# Reading a minibinder interface on a Clostridium phage neck terminator protein

An asparagine in a loop of this Clostridium phage neck terminator protein offers hydrogen bonds through both its side chain and its backbone. It belongs to a site, including a helix and a strand, that a 65-residue minibinder approaches.

Target: MVNVIDVWNKINTSLNVNLKKINPNYKFIKANLTHNLPPYPYATTNILVAYAQDKDDFRATTKDKANIDGTVTTTRLEEPKMTLSFTFYSNDMTEMYEFMQNTVNALQTTVKQELSDNDIIILRCSVFVDKTSILETEYIYKYGFDVQIRVMDEVTVSNDSVESVEIESTIENVIIDF

Starting binder: DELDEELAAQEEDFEWFLELFEEAIEEGSPELLEEAVEQVYTMGFSEEIADFLLERIIERLEERR

In silico complex, binder last:
Amino acid sequence: MVNVIDVWNKINTSLNVNLKKINPNYKFIKANLTHNLPPYPYATTNILVAYAQDKDDFRATTKDKANIDGTVTTTRLEEPKMTLSFTFYSNDMTEMYEFMQNTVNALQTTVKQELSDNDIIILRCSVFVDKTSILETEYIYKYGFDVQIRVMDEVTVSNDSVESVEIESTIENVIIDF
Amino acid sequence: DELDEELAAQEEDFEWFLELFEEAIEEGSPELLEEAVEQVYTMGFSEEIADFLLERIIERLEERR
């Protein structure tokens, strides 16, 4: 299945690399960091896995490849959808909006392309929403948006999964013997 | 050189990273340390800066052993 941590890391890396070209102080961290928060400005990312299971119109495909060593490699392609939530933080509203706008632009250009090259497809961005929670001691400006992504999931199985491989091989043999 | 320029441009962020590692080491939490190391690799630092930060972490761990 999809390795959520790997996807999350690839997204944050592409964002950090591309946004730091604009401002080296821009940073994206995972929302689950529980200790010291970085200096402003920063953004948190959080992967929200919300499936409409009825929208499981996944057209999973299976490919078999005979390897030189005599093993059979079976590949299954799935394209699950996930939601990535962005929240932007700063003590300066102008800085926060600039950071957010630069991020949206990158998600439509450089980051979009880099993620696509890694089988992570950005489908759409939500409208901007005020994500302000109750402030404890100071004004903390929080704005964000959600991005729907599609991930190509390639699962490779070799002879180790005998039941799966044997079933598929039998089907192929029947077709060939027609 | 290139390393010094990158460190100066992101000095506060590097200090934050060092504090993150120190706290993980002080708590003796392998999970927090793994998160901090993983965060170094996702921050978009040059390979030279990432190696510098990780060497700093290893040095600190050896001092506490």
């Amino acid at each position: 299945m999809v390795n959520v941590i790997d996807v999350w890391n690839k997204i944050n890396t592409s964002l950090n690399v591309n946004l730091k070209k604009i401002n080296p102080n821009y940073k994206f961290i995972k929302a689950n960091l529980t200790h010291n928060l970085p200096p402003y400005p920063y953004a948190t990312t959080n992967i929200l896995v919300a499936y409409a299971q009825d929208k499981d119109d996944f057209r999973a495909t299976t490919k078999d490849k005979a390897n030189i060593d005599g093993t059979v490699t079976t590949t299954r392609l799935e394209e699950p959808k996930m939601t990535l939530s962005f929240t932007f933080y700063s003590n300066d509203m102008t800085e926060m909006y600039e950071f957010m706008q630069n991020t949206v632009n990158a998600l439509q250009t450089t980051v979009k392309q880099e993620l696509s090259d890694n089988d992570i497809i950005i489908l759409r961005c939500s409208v901007f929403v005020d994500k302000t929670s109750i402030l404890e001691t100071e004004y903390i400006y929080k704005y964000g948006f959600d991005v729907q992504i599609r991930v190509m999931d390639e699962v490779t199985v070799s002879n180790d999964s005998v039941e799966s491989v044997e079933i598929e091989s039998t089907i192929e043999n029947v077709i060939i013997d027609f | 050189d290139e390393l010094d320029e990158e460190l100066a441009a992101q000095e506060e962020d590097f200090e934050w990273f060092l504090e993150l590692f120190e706290e993980a080491i002080e708590e003796g939490s392998p999970e927090l340390l793994e998160e901090a190391v993983e965060q170094v690799y996702t921050m978009g630092f040059s390979e030279e800066i990432a190696d510098f930060l990780l060497e700093r972490i290893i040095e600190r761990l050896e001092e506490r052993r």

Every structure and outcome here is a computed prediction, unverified by measurement.

That asparagine is target N36, which initially meets W16 and E23 on the binder's first helix. The binder's second helix reaches target N9, N16 and the strand around I29. Each round mutates the incumbent, the best binder so far.

## Round 1: E38->V

Problem. Binder E38, on the second helix, hydrogen-bonds to and packs against target N9 and forms a salt bridge with K30. In which direction does E38->V shift predicted affinity?

Solution. Downward. Valine packs against target N9 and N12, but the binder shifts, and its T42 loses a backbone hydrogen bond to target N16. Added packing apparently cannot replace the polar bonds.

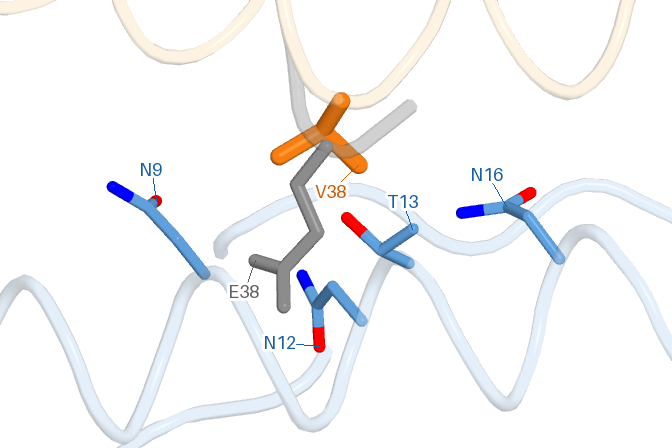
E38->V with target N9, N12, T13 and N16; in close-ups, old side chains are gray, new ones orange and target residues blue. In every panel, a dashed line is a polar contact in that particular model; the text follows the consensus of the predictions, so the two can differ.

## Round 2: A9->V

Problem. Binder A9, on the first helix, grazes target P24 and N25. Does A9->V weaken or strengthen the modelled grip?

Solution. It weakens it greatly, leaving no reliable placement. Branched valine may crowd this spot or suit the helix less well than alanine.

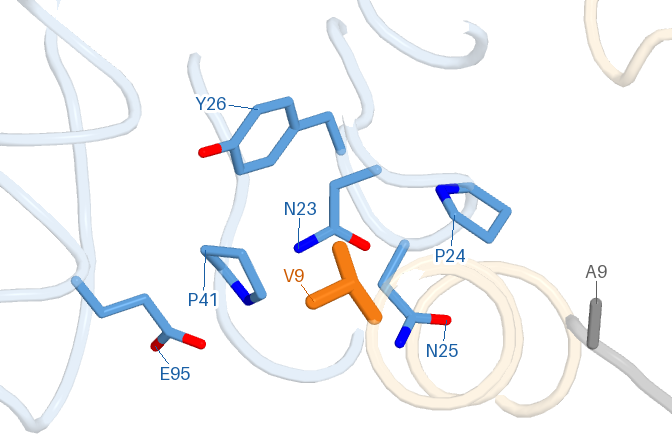
A9->V overlaid on the earlier pose, with target P24, N25 and neighbors.

## Round 3: E38->L

Problem. Binder E38 still engages target N9 and K30. Is the E38->L variant predicted to bind worse?

Solution. Yes, worse, and its position is uncertain. Leucine, like valine, cannot hydrogen-bond through its side chain, which suggests that these polar neighbors favor a polar partner.

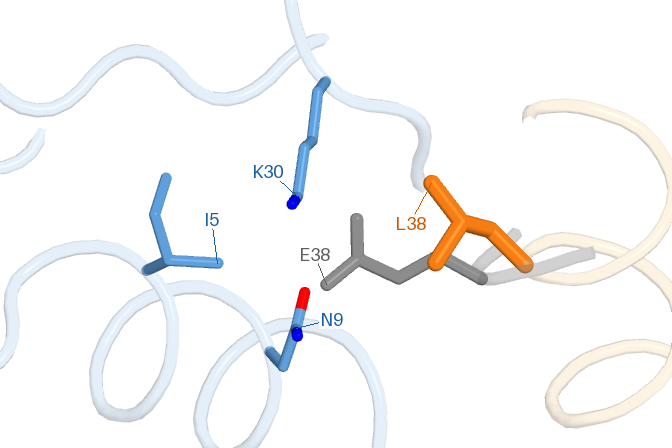
E38->L overlaid on the earlier pose, with target I5, N9 and K30.

## Round 4: E23->V/M43->K

Problem. Binder E23 hydrogen-bonds to target N36, while binder M43 brushes target N16, K20, K27 and F28. Would E23->V/M43->K be a predicted gain or loss?

Solution. A large loss, with no dependable docking. Valine removes a hydrogen-bonding group, and lysine brings positive charge near target lysines. Either could be responsible.

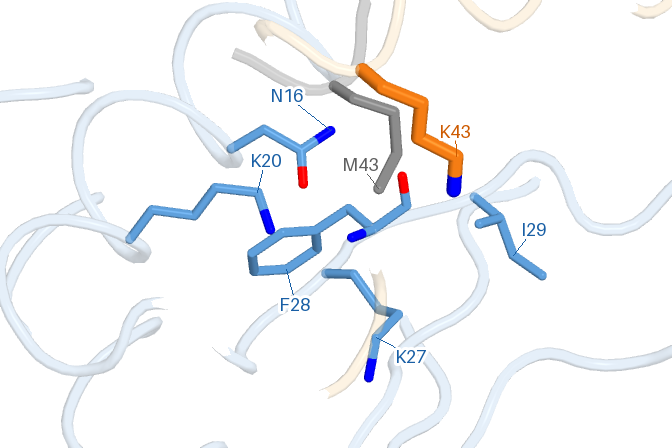
M43->K overlaid on the earlier pose, with target N16, K20, K27, F28 and I29.

## Round 5: E35->R/G44->N

Problem. Binder E35 lightly touches target L33, and G44, in a binder loop, skims target N16 and V17. Is E35->R/G44->N worth pursuing?

Solution. No, predicted binding is far worse, and no clear arrangement emerges. The charge reversal may hurt, or the loop may need glycine's flexibility.

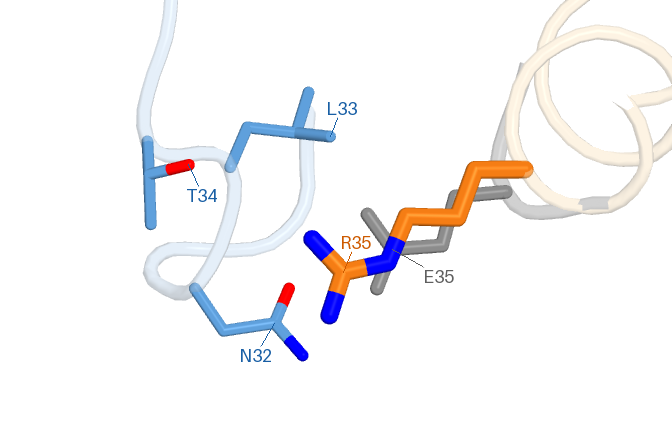
E35->R overlaid on the earlier pose, with target N32, L33 and T34.

## Round 6: A9->I/I58->F

Problem. Binder A9 just reaches target P24 and N25; I58, on the third helix, has no steady target contact. Is predicted binding impaired by A9->I/I58->F?

Solution. Yes, severely, and the binder cannot be placed reliably. Isoleucine branches like valine, echoing round 2, though F58 might also disturb the fold.

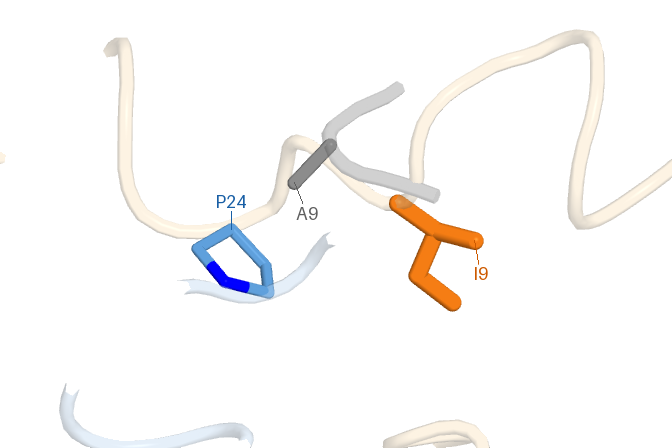
A9->I with target P24.

## Round 7: Q10->T

Problem. Binder Q10, on the first helix, hydrogen-bonds to target K20 and rests against P24. Which way does Q10->T move predicted affinity?

Solution. Upward, and this variant becomes the incumbent. Threonine makes no steady target contact, so its contacts do not explain the gain. Perhaps the shorter side chain lets the helix settle differently.

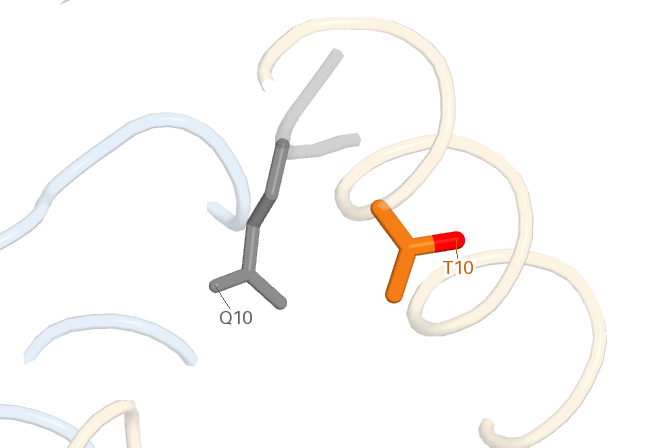
Q10->T with the old binder overlaid on the new pose, and no target residue near enough to draw.

## Round 8: E5->F

Problem. Binder E5, early in the first helix, has no lasting target contact. Does E5->F loosen or tighten the modelled grip?

Solution. It loosens it greatly, and the pose becomes uncertain. Contacts offer no explanation, though glutamate generally suits the start of a helix.

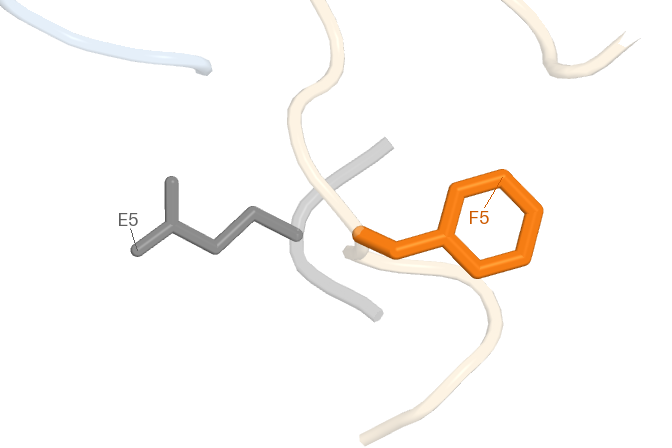
E5->F overlaid on the earlier pose, with no target residue near enough to draw.

## Round 9: E12->S/L32->E

Problem. Binder E12 now only brushes target N25 and P39, and second-helix L32 has no steady target partner. Should we expect E12->S/L32->E to bind worse?

Solution. Yes, far worse in the model, with no trustworthy placement. Serine may weaken the helix, or glutamate may disrupt the binder's own packing.

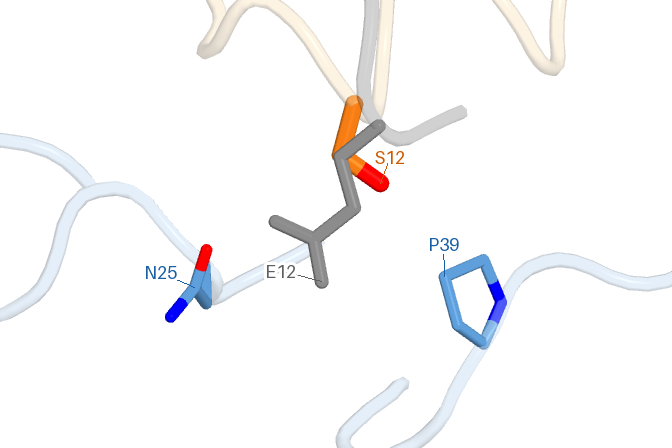
E12->S with target N25 and P39.

## Round 10: L33->F

Problem. The binder's own L33, on the second helix, makes no steady target contact. Is L33->F a predicted gain or loss?

Solution. Neither, so the incumbent stays. Phenylalanine also remains off the interface, and the position apparently accepts either hydrophobic side chain.

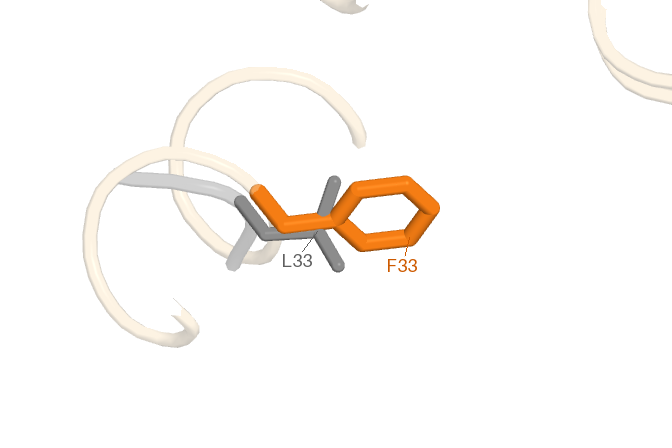
L33->F, with no target residue near enough to draw.

## Round 11: D13->L/L20->F

Problem. On the first helix, binder D13 packs and forms a salt bridge with target K27, while binder L20 lies against target L33 and T34. Does D13->L/L20->F merit pursuit?

Solution. No, it is predicted to bind far worse, without a well-defined pose. Leucine cannot form the salt bridge, and phenylalanine may be too bulky; their effects cannot be separated.

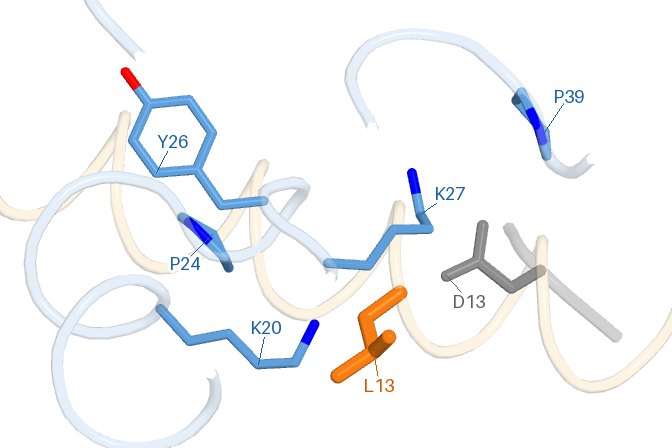
D13->L overlaid on the earlier pose, with target K27 and neighbors.

## Round 12: E12->A/E38->Q

Problem. Binder E12 grazes target N25 and P39, and in this incumbent E38 holds just its salt bridge to target K30. Does E12->A/E38->Q impair predicted binding?

Solution. Not at all; it enhances it, and both mutations join T10 in the new incumbent. A12 brushes target P39, while Q38 hydrogen-bonds to and packs against target N9. Glutamine's amide may suit that asparagine, and alanine favors helices, but neither mutation earns sole credit.

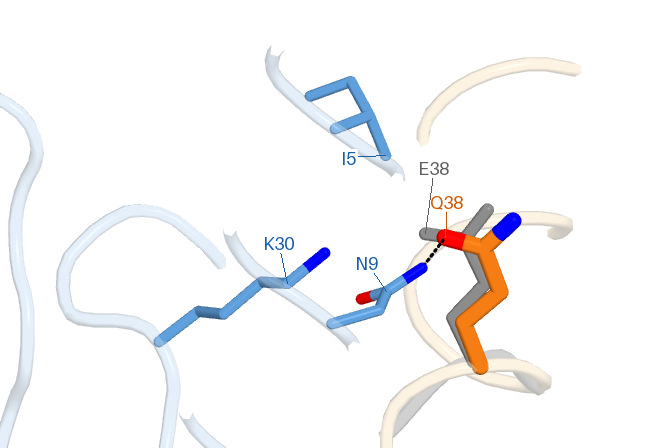
E38->Q with target I5, N9 and K30.

## Round 13: E19->Q/F45->L

Problem. First-helix E19 hydrogen-bonds to and packs against target N36, and F45, in the binder's loop, leans on target K20. Where does E19->Q/F45->L send predicted affinity?

Solution. Sharply downward, with no convincing placement. Both changes look mild, but N36 may prefer a carboxylate, or K20 a flat ring.

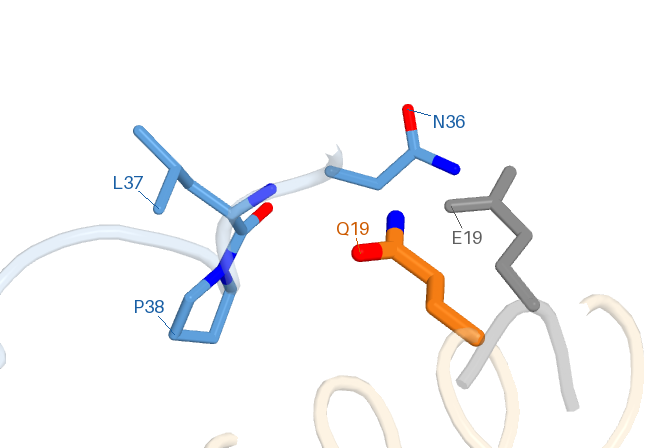
E19->Q overlaid on the earlier pose, with target N36, L37 and P38.

## Round 14: E5->D

Problem. Binder E5 now packs against target P24. Does E5->D weaken or strengthen the modelled hold?

Solution. It weakens it greatly. Aspartate makes no steady contact; binder W16 and L20 lose packing on target N36 and T34, respectively, and binder Q39 loses its bond to target F28. Charge alone seems insufficient. Reach may matter, although that would not explain the phenylalanine result.

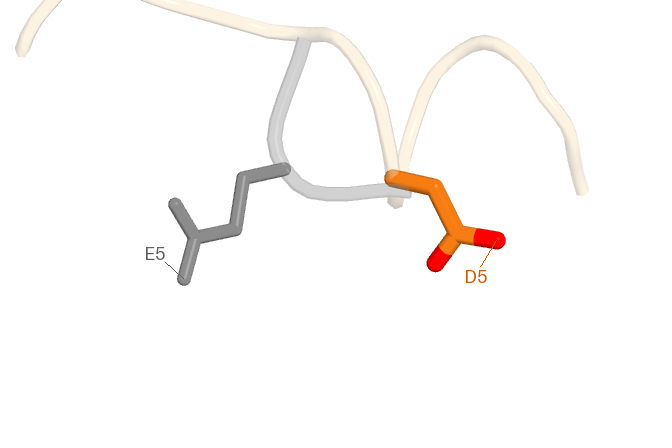
E5->D with the old binder overlaid on the new pose, and no target residue near enough to draw.

## Round 15: T42->N

Problem. Binder T42, on the second helix, packs against target N9 and T13, and its backbone hydrogen-bonds to target N16. Is T42->N predicted to bind worse?

Solution. Yes, far worse. The binder docks differently, with N42 against target K30 and N32 and bonded backbone to backbone with K30. Threonine's compact shape probably fits the target helix better.

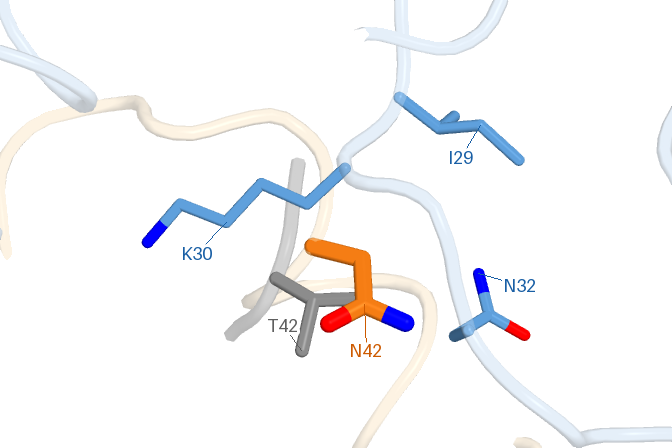
T42->N with the old binder overlaid on the new pose, showing target I29, K30 and N32.

## Round 16: F45->Y

Problem. Binder F45 rests on target K20. Would F45->Y bring a predicted gain or loss?

Solution. A large loss. In a different pose, Y45 packs against target N16 and its backbone hydrogen-bonds to target T13. The added hydroxyl may not fit where phenylalanine sits.

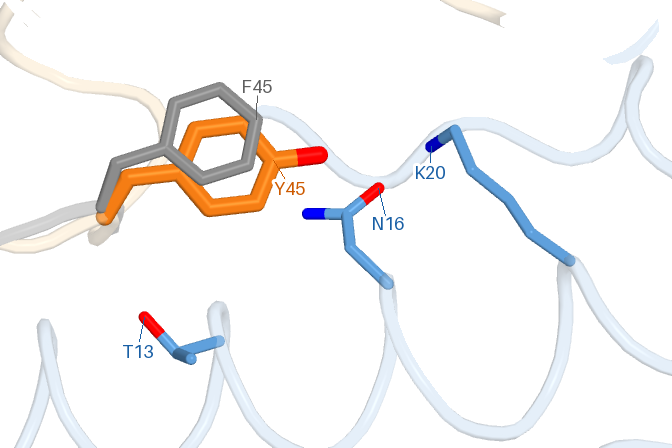
F45->Y with the old binder overlaid on the new pose, showing target T13, N16 and K20.

## Round 17: E19->G

Problem. Binder E19 packs and hydrogen-bonds with target N36. Is E19->G worth taking further?

Solution. No, predicted binding is far worse. Glycine scarcely reaches N36, and binder W16, E23 and E35 lose contacts with target T34, H35 and L33, respectively. Glutamate probably helps secure this loop, though glycine may also destabilize the binder's helix.

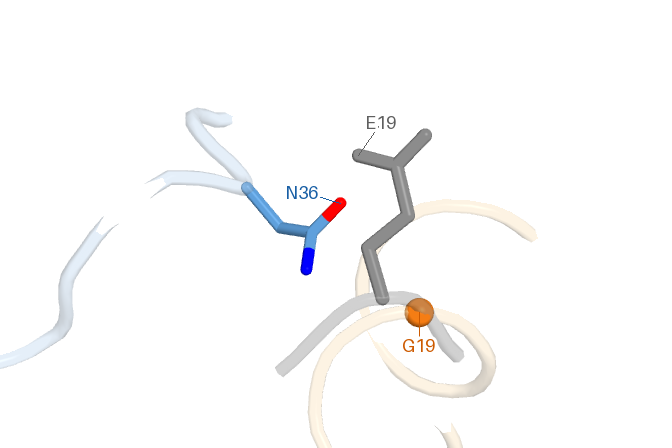
E19->G with target N36.

## Round 18: Q39->I/T42->Y

Problem. Second-helix Q39 hydrogen-bonds to the backbone of target F28 and K30 and packs against target I29 and L33. Binder T42 meets target N9, T13 and N16. Does modelled binding suffer from Q39->I/T42->Y?

Solution. Yes, greatly. The binder shifts: I39 only grazes target L33, Y42 lies against target I29 and K30, and binder W16 gains target P39 but loses I29 and T34. Isoleucine cannot replace the amide's bonds, and tyrosine may be too large; either could contribute.

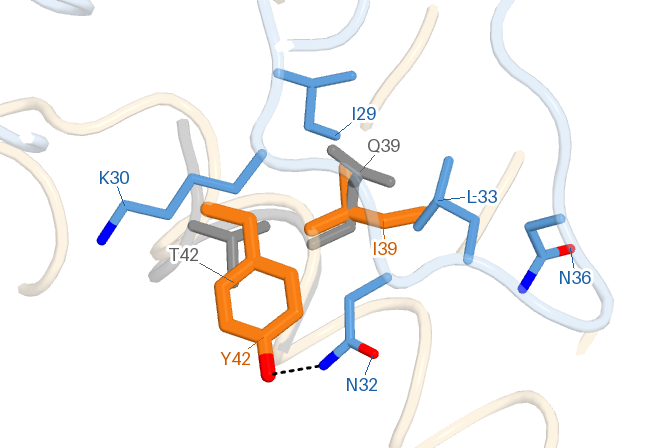
Q39->I/T42->Y with the old binder overlaid on the new pose, showing target I29, K30, N32, L33 and N36.

## What this target wants

The best design carries Q10->T/E12->A/E38->Q. It is predicted to bind far better than the starting binder, with a confidently modelled interface.

Final binder: DELDEELAATEADFEWFLELFEEAIEEGSPELLEEAVQQVYTMGFSEEIADFLLERIIERLEERR

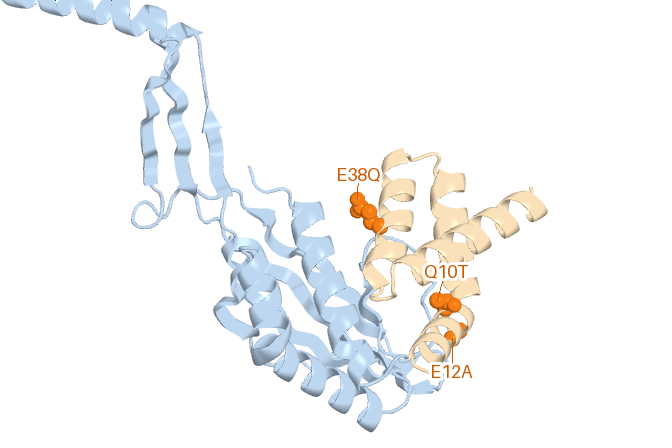
The final complex, with the target pale blue, the binder pale orange and side chains differing from the start as orange spheres.

On the binder's first helix, the predictions favor glutamates at 19 and 23 to hydrogen-bond with target N36. Beside them, binder W16, never mutated, spreads across target I29, T34, N36, L37 and P38, while binder L20 covers target L33 and T34. Binder D13 pairs with target K27, and E5 rests on target P24.

On the second helix and following loop, the favored design places amides at 38 and 39, facing target N9 and the strand backbone. It keeps compact threonine at 42 against the target helix and phenylalanine at 45 against target K20. Binder E35 and M43 add packing on target L33 and K27. Support for binder positions 13, 20, 23, 35, 39 and 43 comes only from modelled contacts and paired mutations.

The predictions also favor small residues at binder positions 9, 10 and 12: alanine, threonine and alanine. They argue against branching at 9, aliphatic side chains at 38, glycine at 19, larger residues at 42 and tyrosine at 45. Even binder position 5, at the edge of the interface, tolerates neither phenylalanine nor aspartate in the model.